# Interface changes in a minibinder against an Acinetobacter ChrB domain protein

The target is a chromate resistance protein ChrB domain-containing protein from Acinetobacter.

Target sequence: SLSTFKKELHRLKSLFATVPFEQQLKVLCKQDFQNKIWATRKRPWVDRLASAWIIQKFVDPQAKFIWLEHPNDCPKDTLGFDFDDAQFTHINHLVTFEVLMHSFELQNPALNKIAEIVHFLDVGGNEPAEALGIEKILQGLRSTITDDDQLLHLSNHIFDGLYADFQRNLT

Starting binder sequence: QLTEDDLENAMRVIEYARDYVRENPGEGGRNDAILDNVRRVERDLDRVSPYFPRFRERWRRFR

Co-folded model of the target and the binder:
Amino acid sequence: SLSTFKKELHRLKSLFATVPFEQQLKVLCKQDFQNKIWATRKRPWVDRLASAWIIQKFVDPQAKFIWLEHPNDCPKDTLGFDFDDAQFTHINHLVTFEVLMHSFELQNPALNKIAEIVHFLDVGGNEPAEALGIEKILQGLRSTITDDDQLLHLSNHIFDGLYADFQRNLT
Amino acid sequence: QLTEDDLENAMRVIEYARDYVRENPGEGGRNDAILDNVRRVERDLDRVSPYFPRFRERWRRFR
């Protein structure tokens, strides 16, 4: 059944440790990525929502997003993320959120904790205590919201809340 | 009913799990459990989604 499949997938995600980051990525300058149009596949899920959030919050505050029917529809004047041949996508064991973090030197303890959640939900590894709850909330939002701009808008509040709480607990 | 996002998530997890096993050969018992669970997930996908074989072929070409 569908319920059985989801439980089995969750079990599989939990069977292995998160692979340590050992790849060196070219460091990019935020100033080269201002006022851009960013593109990913429509109906974003956890890694794409989190990636859009970190882009808006820390890389390109004036970012505009378009949601592609297919990766091949990505316009030449836009920055793709989280699909093959995109500017920013999975590299080895890093999910797109982590690639963005390392490329723009956006590492701090609060962002690292968000990355653990995003990584686990996208590919598996060490399971953070918050992961299942965040997944259920995002599933509810995605199933009730068909406008991807609105979905991102509401999901941004979730990531902002996580970021704020994780920052508070560091002090 | 499974969505394309459900199928994508399953493929990302399966690929990551296989990569993990390949890169950590000294963890025999855990690796056996991982591969057994990969096969269970794939079997369930085949059973509940008649479109999974076609999705997997497209995924391999574009991801």

All structures and outcomes described here are computed from models of the binding interface, not measured.

## Tyr16Arg and Tyr20Leu

The first candidate replaces two tyrosines on binder helix 1. Tyr16 contacts target Phe16, His93, His119 and Val123, while Tyr20 rests on target Phe16 and Val19. Predicted affinity roughly matches that of the starting design, which remains the reference. The binder docks differently, however: Arg16 has no stable partner, and Leu20 meets target Ser1, Leu2 and Phe5. The rings may help specify the original orientation.

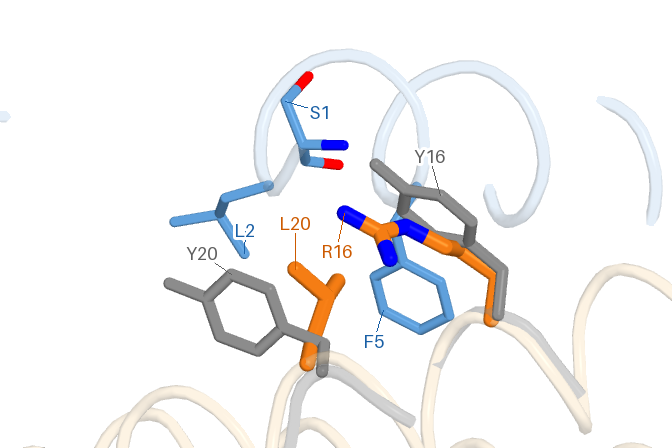
Tyr16Arg and Tyr20Leu near target Ser1, Leu2 and Phe5 (blue), with the old binder overlaid on the new pose, old side chains gray and new ones orange. Dashes in these pictures mark polar contacts in a single prediction; the description keeps to bonds found in a majority of the models.

## Tyr20Phe and Arg40Tyr

Binder Tyr20, against target Phe16 and Val19, loses its hydroxyl, and helix 2 Arg40, beside target Glu8 and Arg11, becomes tyrosine. These changes are expected to leave affinity essentially intact and are not retained. Phe20 still contacts target Phe16, whereas Tyr40 only grazes target Glu8. The hydroxyl at position 20 appears dispensable.

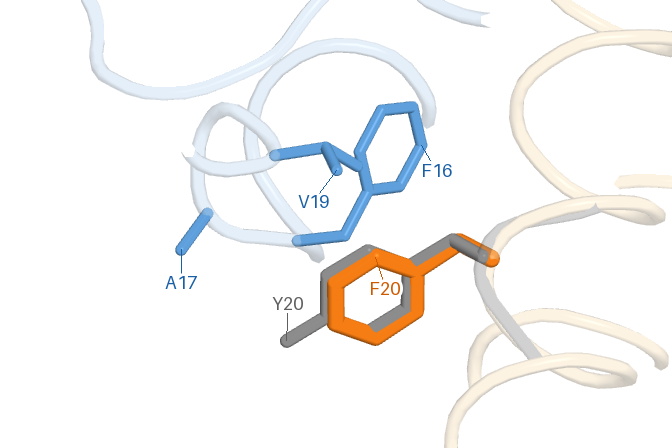
Tyr20Phe beside target Phe16, Ala17 and Val19.

## Val13Leu and Arg47Asn

Val13 on binder helix 1 sits among target Leu9, Leu12, Lys13 and Val123, while helix 2 Arg47 brushes target Ser1. Versus the reference, the Val13Leu/Arg47Asn candidate is predicted to be much the weaker binder. It cannot be placed reliably on the target. Leucine may overfill a site suited to valine, although its effect is not isolated.

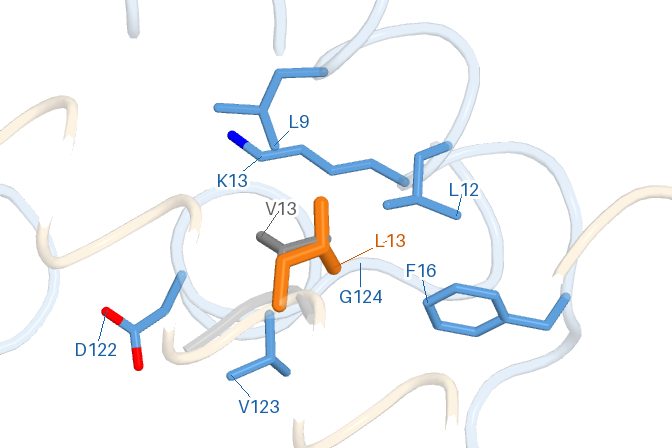
Val13Leu overlaid on the reference pose, among target Leu9, Leu12, Lys13 and Val123.

## Glu8Gln and Tyr20Trp

Glu8 on binder helix 1, salt-bridged to target Arg41 and Arg48 but near target Asp82, becomes glutamine. Binder Tyr20, on target Phe16 and Val19, becomes tryptophan. The candidate is modelled as neither appreciably stronger nor weaker, so the reference stands. Gln8 hydrogen-bonds to target Arg41, while Trp20 contacts target Phe16 and bonds to the target's Ala17 backbone. These bonds and reduced repulsion may offset the lost salt bridges.

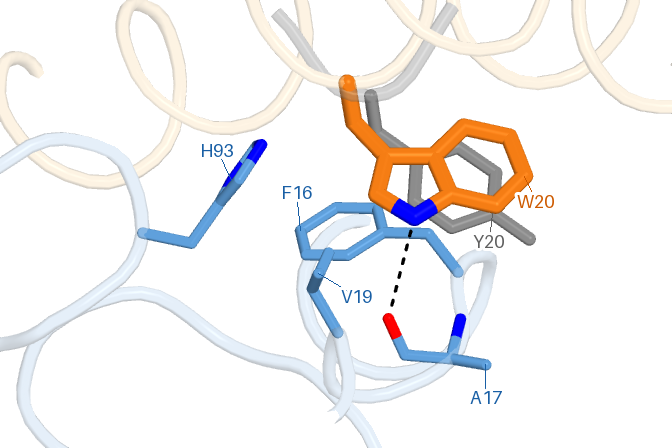
Tyr20Trp beside target Phe16, Ala17, Val19 and His93.

## Arg30Trp and Asp44Val

Two charges on binder helix 2 give way to hydrophobic residues: Arg30, which skims target Leu15, Phe16 and Ala17, and Asp44, near the like-charged target Glu8. Predicted affinity falls far below that of the reference. No dependable pose emerges to explain why, though valine's low helix propensity could contribute.

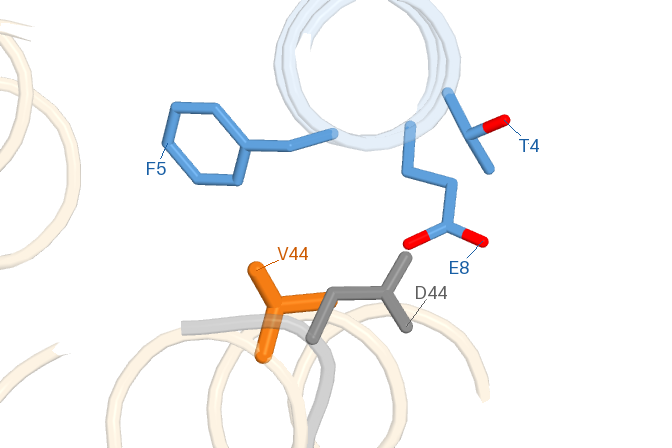
Asp44Val overlaid on the reference pose, near target Thr4, Phe5 and Glu8.

## Val13Ile and Ala33Met

Binder Val13, surrounded by target Leu9, Leu12, Lys13 and Val123, becomes isoleucine, and helix 2 Ala33, just reaching target Leu15, becomes methionine. The pair is expected to lower affinity sharply, and the bound arrangement is uncertain. Both enlargements of position 13 accompany large losses, suggesting a tight site, though each has a companion change.

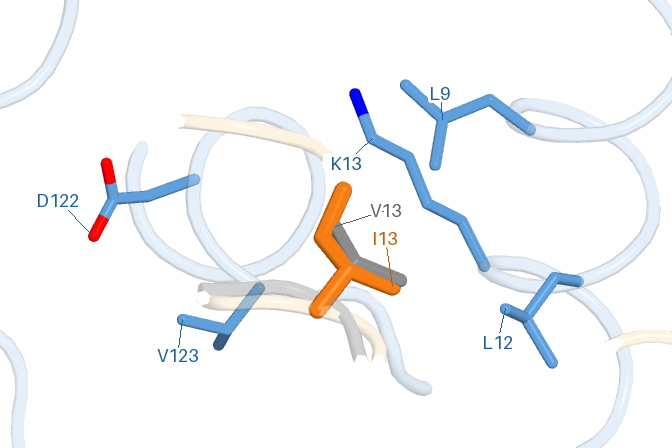
Val13Ile overlaid on the reference pose, among target Leu9, Leu12, Lys13 and Val123.

## Asp19Ser and Tyr20Phe

Asp19 on binder helix 1, which has no consistent target partner, becomes serine, and Tyr20, on target Phe16 and Val19, again becomes phenylalanine. Versus the reference, this is predicted to be about as good a binder, and it is not adopted. Ser19 grazes target His93, and Phe20 contacts target Phe16 and Ala17. Position 20 seems to accept various aromatic rings.

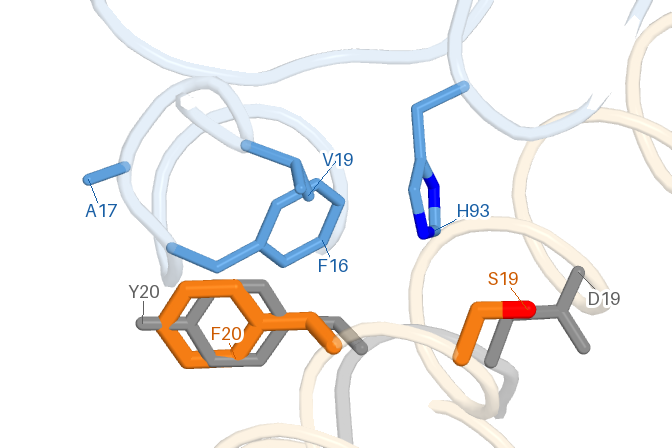
Tyr20Phe and Asp19Ser with target Phe16, Ala17, Val19 and His93.

## Glu23Met and Leu45Phe

Glu23 on binder helix 1 hydrogen-bonds to target His93, and helix 2 Leu45 lies against target Phe5. Built from the reference, the Glu23Met/Leu45Phe candidate is the stronger predicted binder and replaces it. Met23 lies along target Asn92 and His93, and Phe45 keeps the contact with target Phe5. Binder Val13 also gains target Phe16, while binder Glu8 loses its bridge to target Arg48. Better nonpolar packing at either changed site could explain the gain.

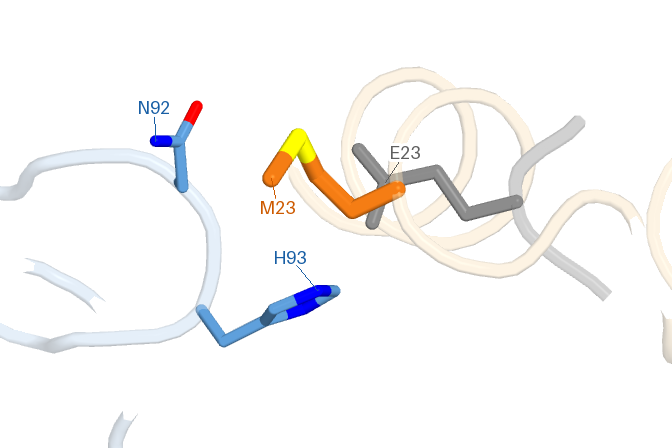
Glu23Met beside target Asn92 and His93.

## Asp5Leu and Arg30Gln

In the new reference, binder Asp5 on helix 1 salt-bridges to target Arg142, and binder Arg30 hydrogen-bonds to the backbone of target Leu15. With Asp5Leu and Arg30Gln, predicted affinity drops steeply. The candidate has no trustworthy pose, so contacts cannot show which change is responsible.

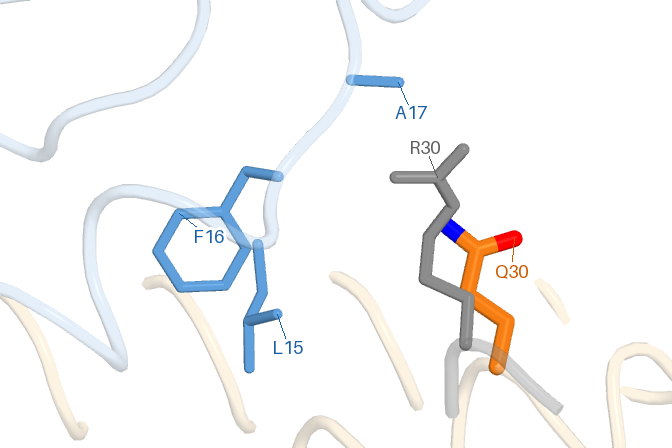
Arg30Gln overlaid on the reference pose, near target Leu15, Phe16 and Ala17.

## Glu15Tyr and Asn37Ala

Glu15 on binder helix 1 hydrogen-bonds to target His90 near target Asp84, while helix 2 Asn37 touches target Arg11, Leu12 and Leu15. Glu15Tyr and Asn37Ala are together expected to lower affinity. Tyr15 finds no lasting partner, and Ala37 reaches only target Leu12. The reduced coverage probably outweighs new salt bridges from binder Asp5 to target Arg41 and Arg48.

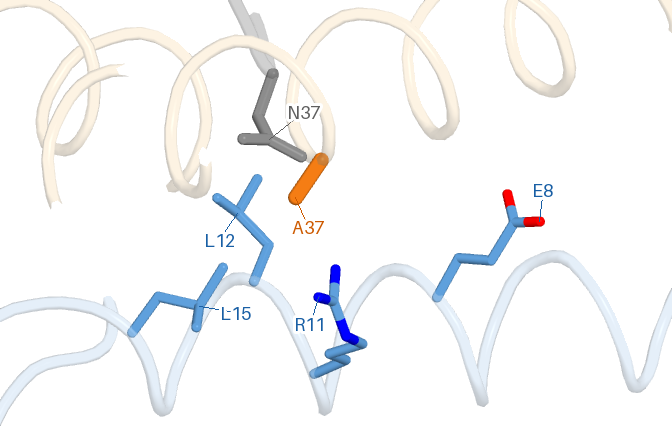
Asn37Ala facing target Glu8, Arg11, Leu12 and Leu15.

## Asp5Glu and Asn37Leu

Binder Asp5, paired with target Arg142, lengthens to glutamate, and binder Asn37, against target Arg11, Leu12 and Leu15, becomes leucine. Versus the reference, the candidate is predicted to bind far more weakly. Its placement is unresolved and the cause unclear, but conserving the charge at position 5 evidently does not protect this pair.

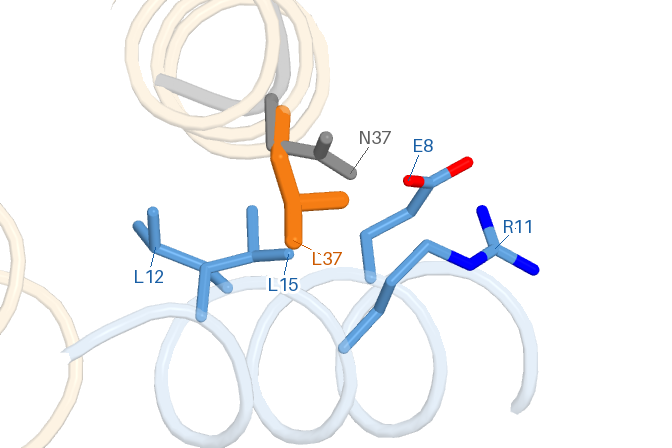
Asn37Leu overlaid on the reference pose, facing target Glu8, Arg11, Leu12 and Leu15.

## Leu2Phe and Arg30Gln

Leu2, in the binder's N-terminal loop, contacts target Leu2 and Phe5, while binder Arg30 bonds to the target's Leu15 backbone. The Leu2Phe/Arg30Gln candidate is modelled as weaker than the reference. It docks differently, with Phe2 on target Leu15, Phe16 and Val19 and Gln30 making only glancing contacts. Since every replacement of binder Arg30 accompanies a loss, the arginine may help position helix 2.

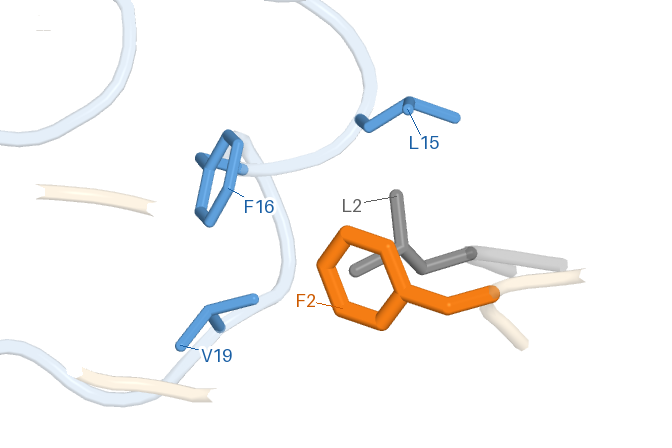
Leu2Phe near target Leu15, Phe16 and Val19, with the old binder overlaid on the new pose.

## Asn37Leu and Asp44Phe

Binder Asn37, against target Arg11, Leu12 and Leu15, again becomes leucine, while binder Asp44, beside target Phe5 and Glu8, becomes phenylalanine. Predicted affinity increases, making this candidate the reference. Leu37 contacts target Glu8, Arg11 and Leu12, Phe44 lies on target Phe5, and binder Arg40 gains a salt bridge to target Glu8. Exchanging a repelled carboxylate for a ring plausibly improves both electrostatics and packing. The opposite outcomes with Asn37Leu show how much the companion change matters.

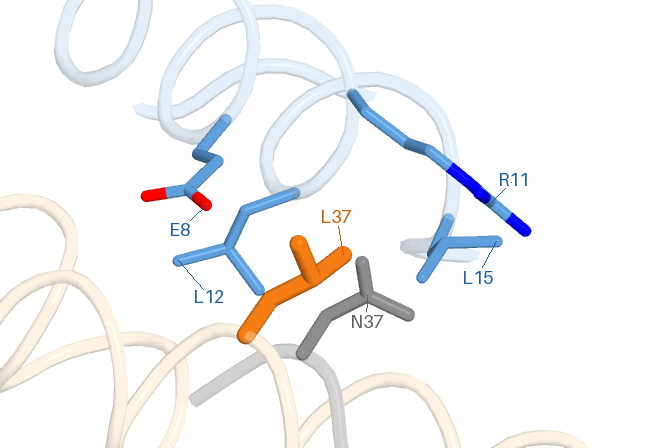
Asn37Leu beside target Glu8, Arg11, Leu12 and Leu15.

## Arg40His and Arg54Lys

Binder Arg40 now pairs with target Glu8, and Arg54 on binder helix 3 leans on target His70. Arg40His with Arg54Lys is expected to lower affinity greatly. No convincing complex results. Histidine, shorter and mostly neutral, probably cannot sustain the salt bridge, although the lysine may also contribute.

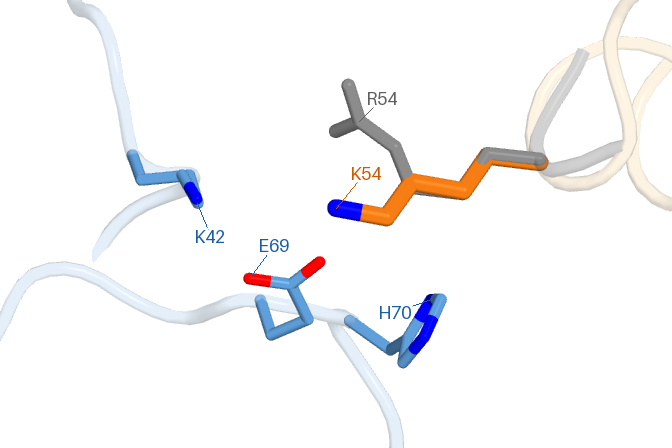
Arg54Lys overlaid on the reference pose, near target Lys42, Glu69 and His70.

## Asp5Leu and Asn9His

On binder helix 1, Asp5 salt-bridges to target Arg142, while Asn9 now only brushes target Trp45 and Arg48. Versus the reference, the Asp5Leu/Asn9His candidate is the stronger predicted binder, and it is carried forward. Leu5 nestles against target Trp45 and Arg142. His9 hydrogen-bonds to target Lys13 and the backbone of target Leu121 and Asp122, restoring bonds that asparagine makes in the starting design. Together these contacts appear to outweigh the lost salt bridge.

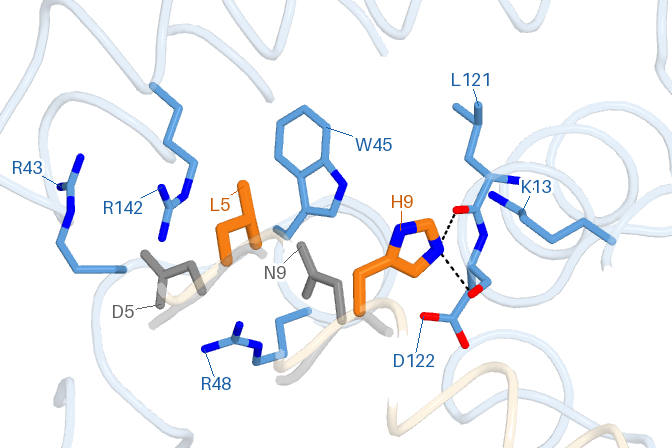
Asp5Leu and Asn9His with target Lys13, Trp45, Leu121, Asp122 and Arg142.

## Arg12Ser and Ile34His

Arg12 on binder helix 1 salt-bridges to target Asp122 and touches target His90 and Val123, while helix 2 Ile34 covers target Leu12, Leu15 and Phe16. Built from the reference, the Arg12Ser/Ile34His candidate is computed to be far weaker. It has no well-defined pose. Serine presumably forfeits the ion pair, and polar histidine may fit the hydrophobic patch poorly.

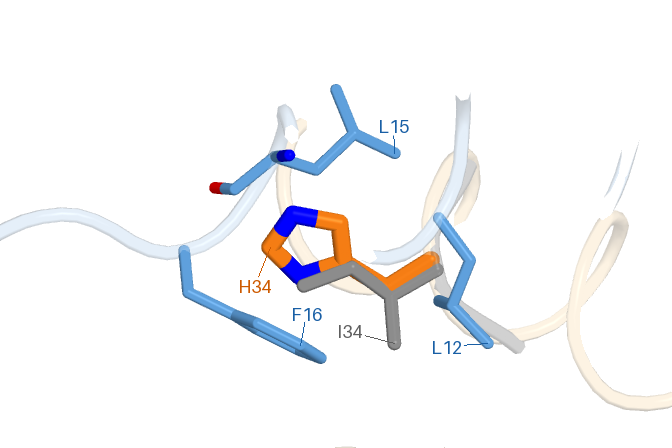
Ile34His overlaid on the reference pose, against target Leu12, Leu15 and Phe16.

## Glu15His and Phe44Leu

Binder Glu15, near the like-charged target Asp84, becomes histidine, and binder Phe44, on target Phe5, becomes leucine. Predicted affinity decreases sharply relative to the reference. His15 scarcely reaches target Asp84, and Leu44 contacts target Thr4, Phe5 and Glu8, while binder Leu37 and Val41 lose target Glu8 and Phe5, respectively. The ring may seat helix 2 better, but these contacts do not fully explain so large a loss.

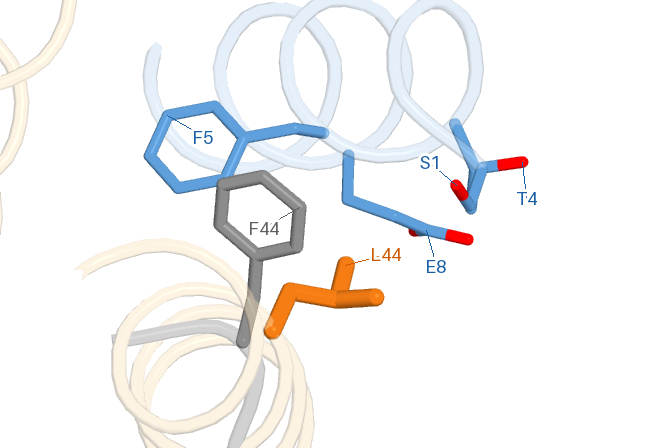
Phe44Leu beside target Ser1, Thr4, Phe5 and Glu8.

## The resulting design and the target's preferences

The best design combines Glu23Met, Leu45Phe, Asn37Leu, Asp44Phe, Asp5Leu and Asn9His. It has a confidently modelled interface and is predicted to bind far better than the starting design.

Final binder sequence: QLTELDLEHAMRVIEYARDYVRMNPGEGGRNDAILDLVRRVERFFDRVSPYFPRFRERWRRFR

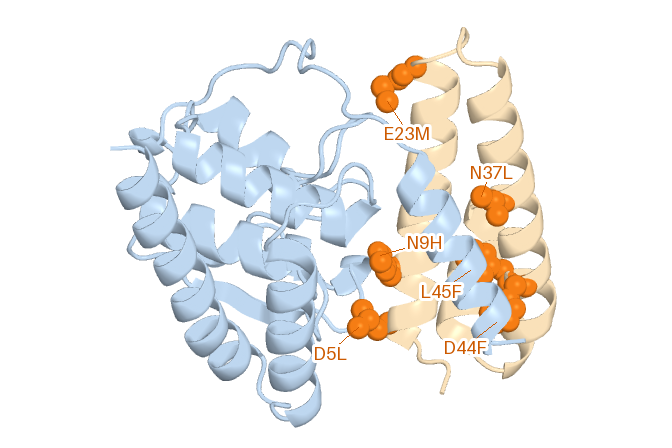
The final complex, with the target pale blue, the binder pale orange and the changed side chains as orange spheres.

The predictions favor a hydrophobic face along target Phe5, Leu9, Leu12, Leu15 and Phe16. The binder supplies it through a compact Val13, aliphatic residues at 34, 37, 38 and 41, and aromatic rings at 16, 20 and 44, with position 20 tolerating tyrosine, phenylalanine or tryptophan. Binder Leu5 and Met23 extend the packing to target Trp45 and His93, respectively.

Around this face, the favored polar residues have specific partners: binder His9 with target Lys13 and nearby backbone, Arg12 with target Asp122, Arg30 with the target's Leu15 backbone, and Arg40 with target Glu8. The models argue against enlarging binder position 13, making 34 polar, trimming 37 to alanine, placing an acid or a smaller aliphatic residue at 44, or removing the paired arginines. Because every candidate carries two changes, these single-position preferences remain inferences.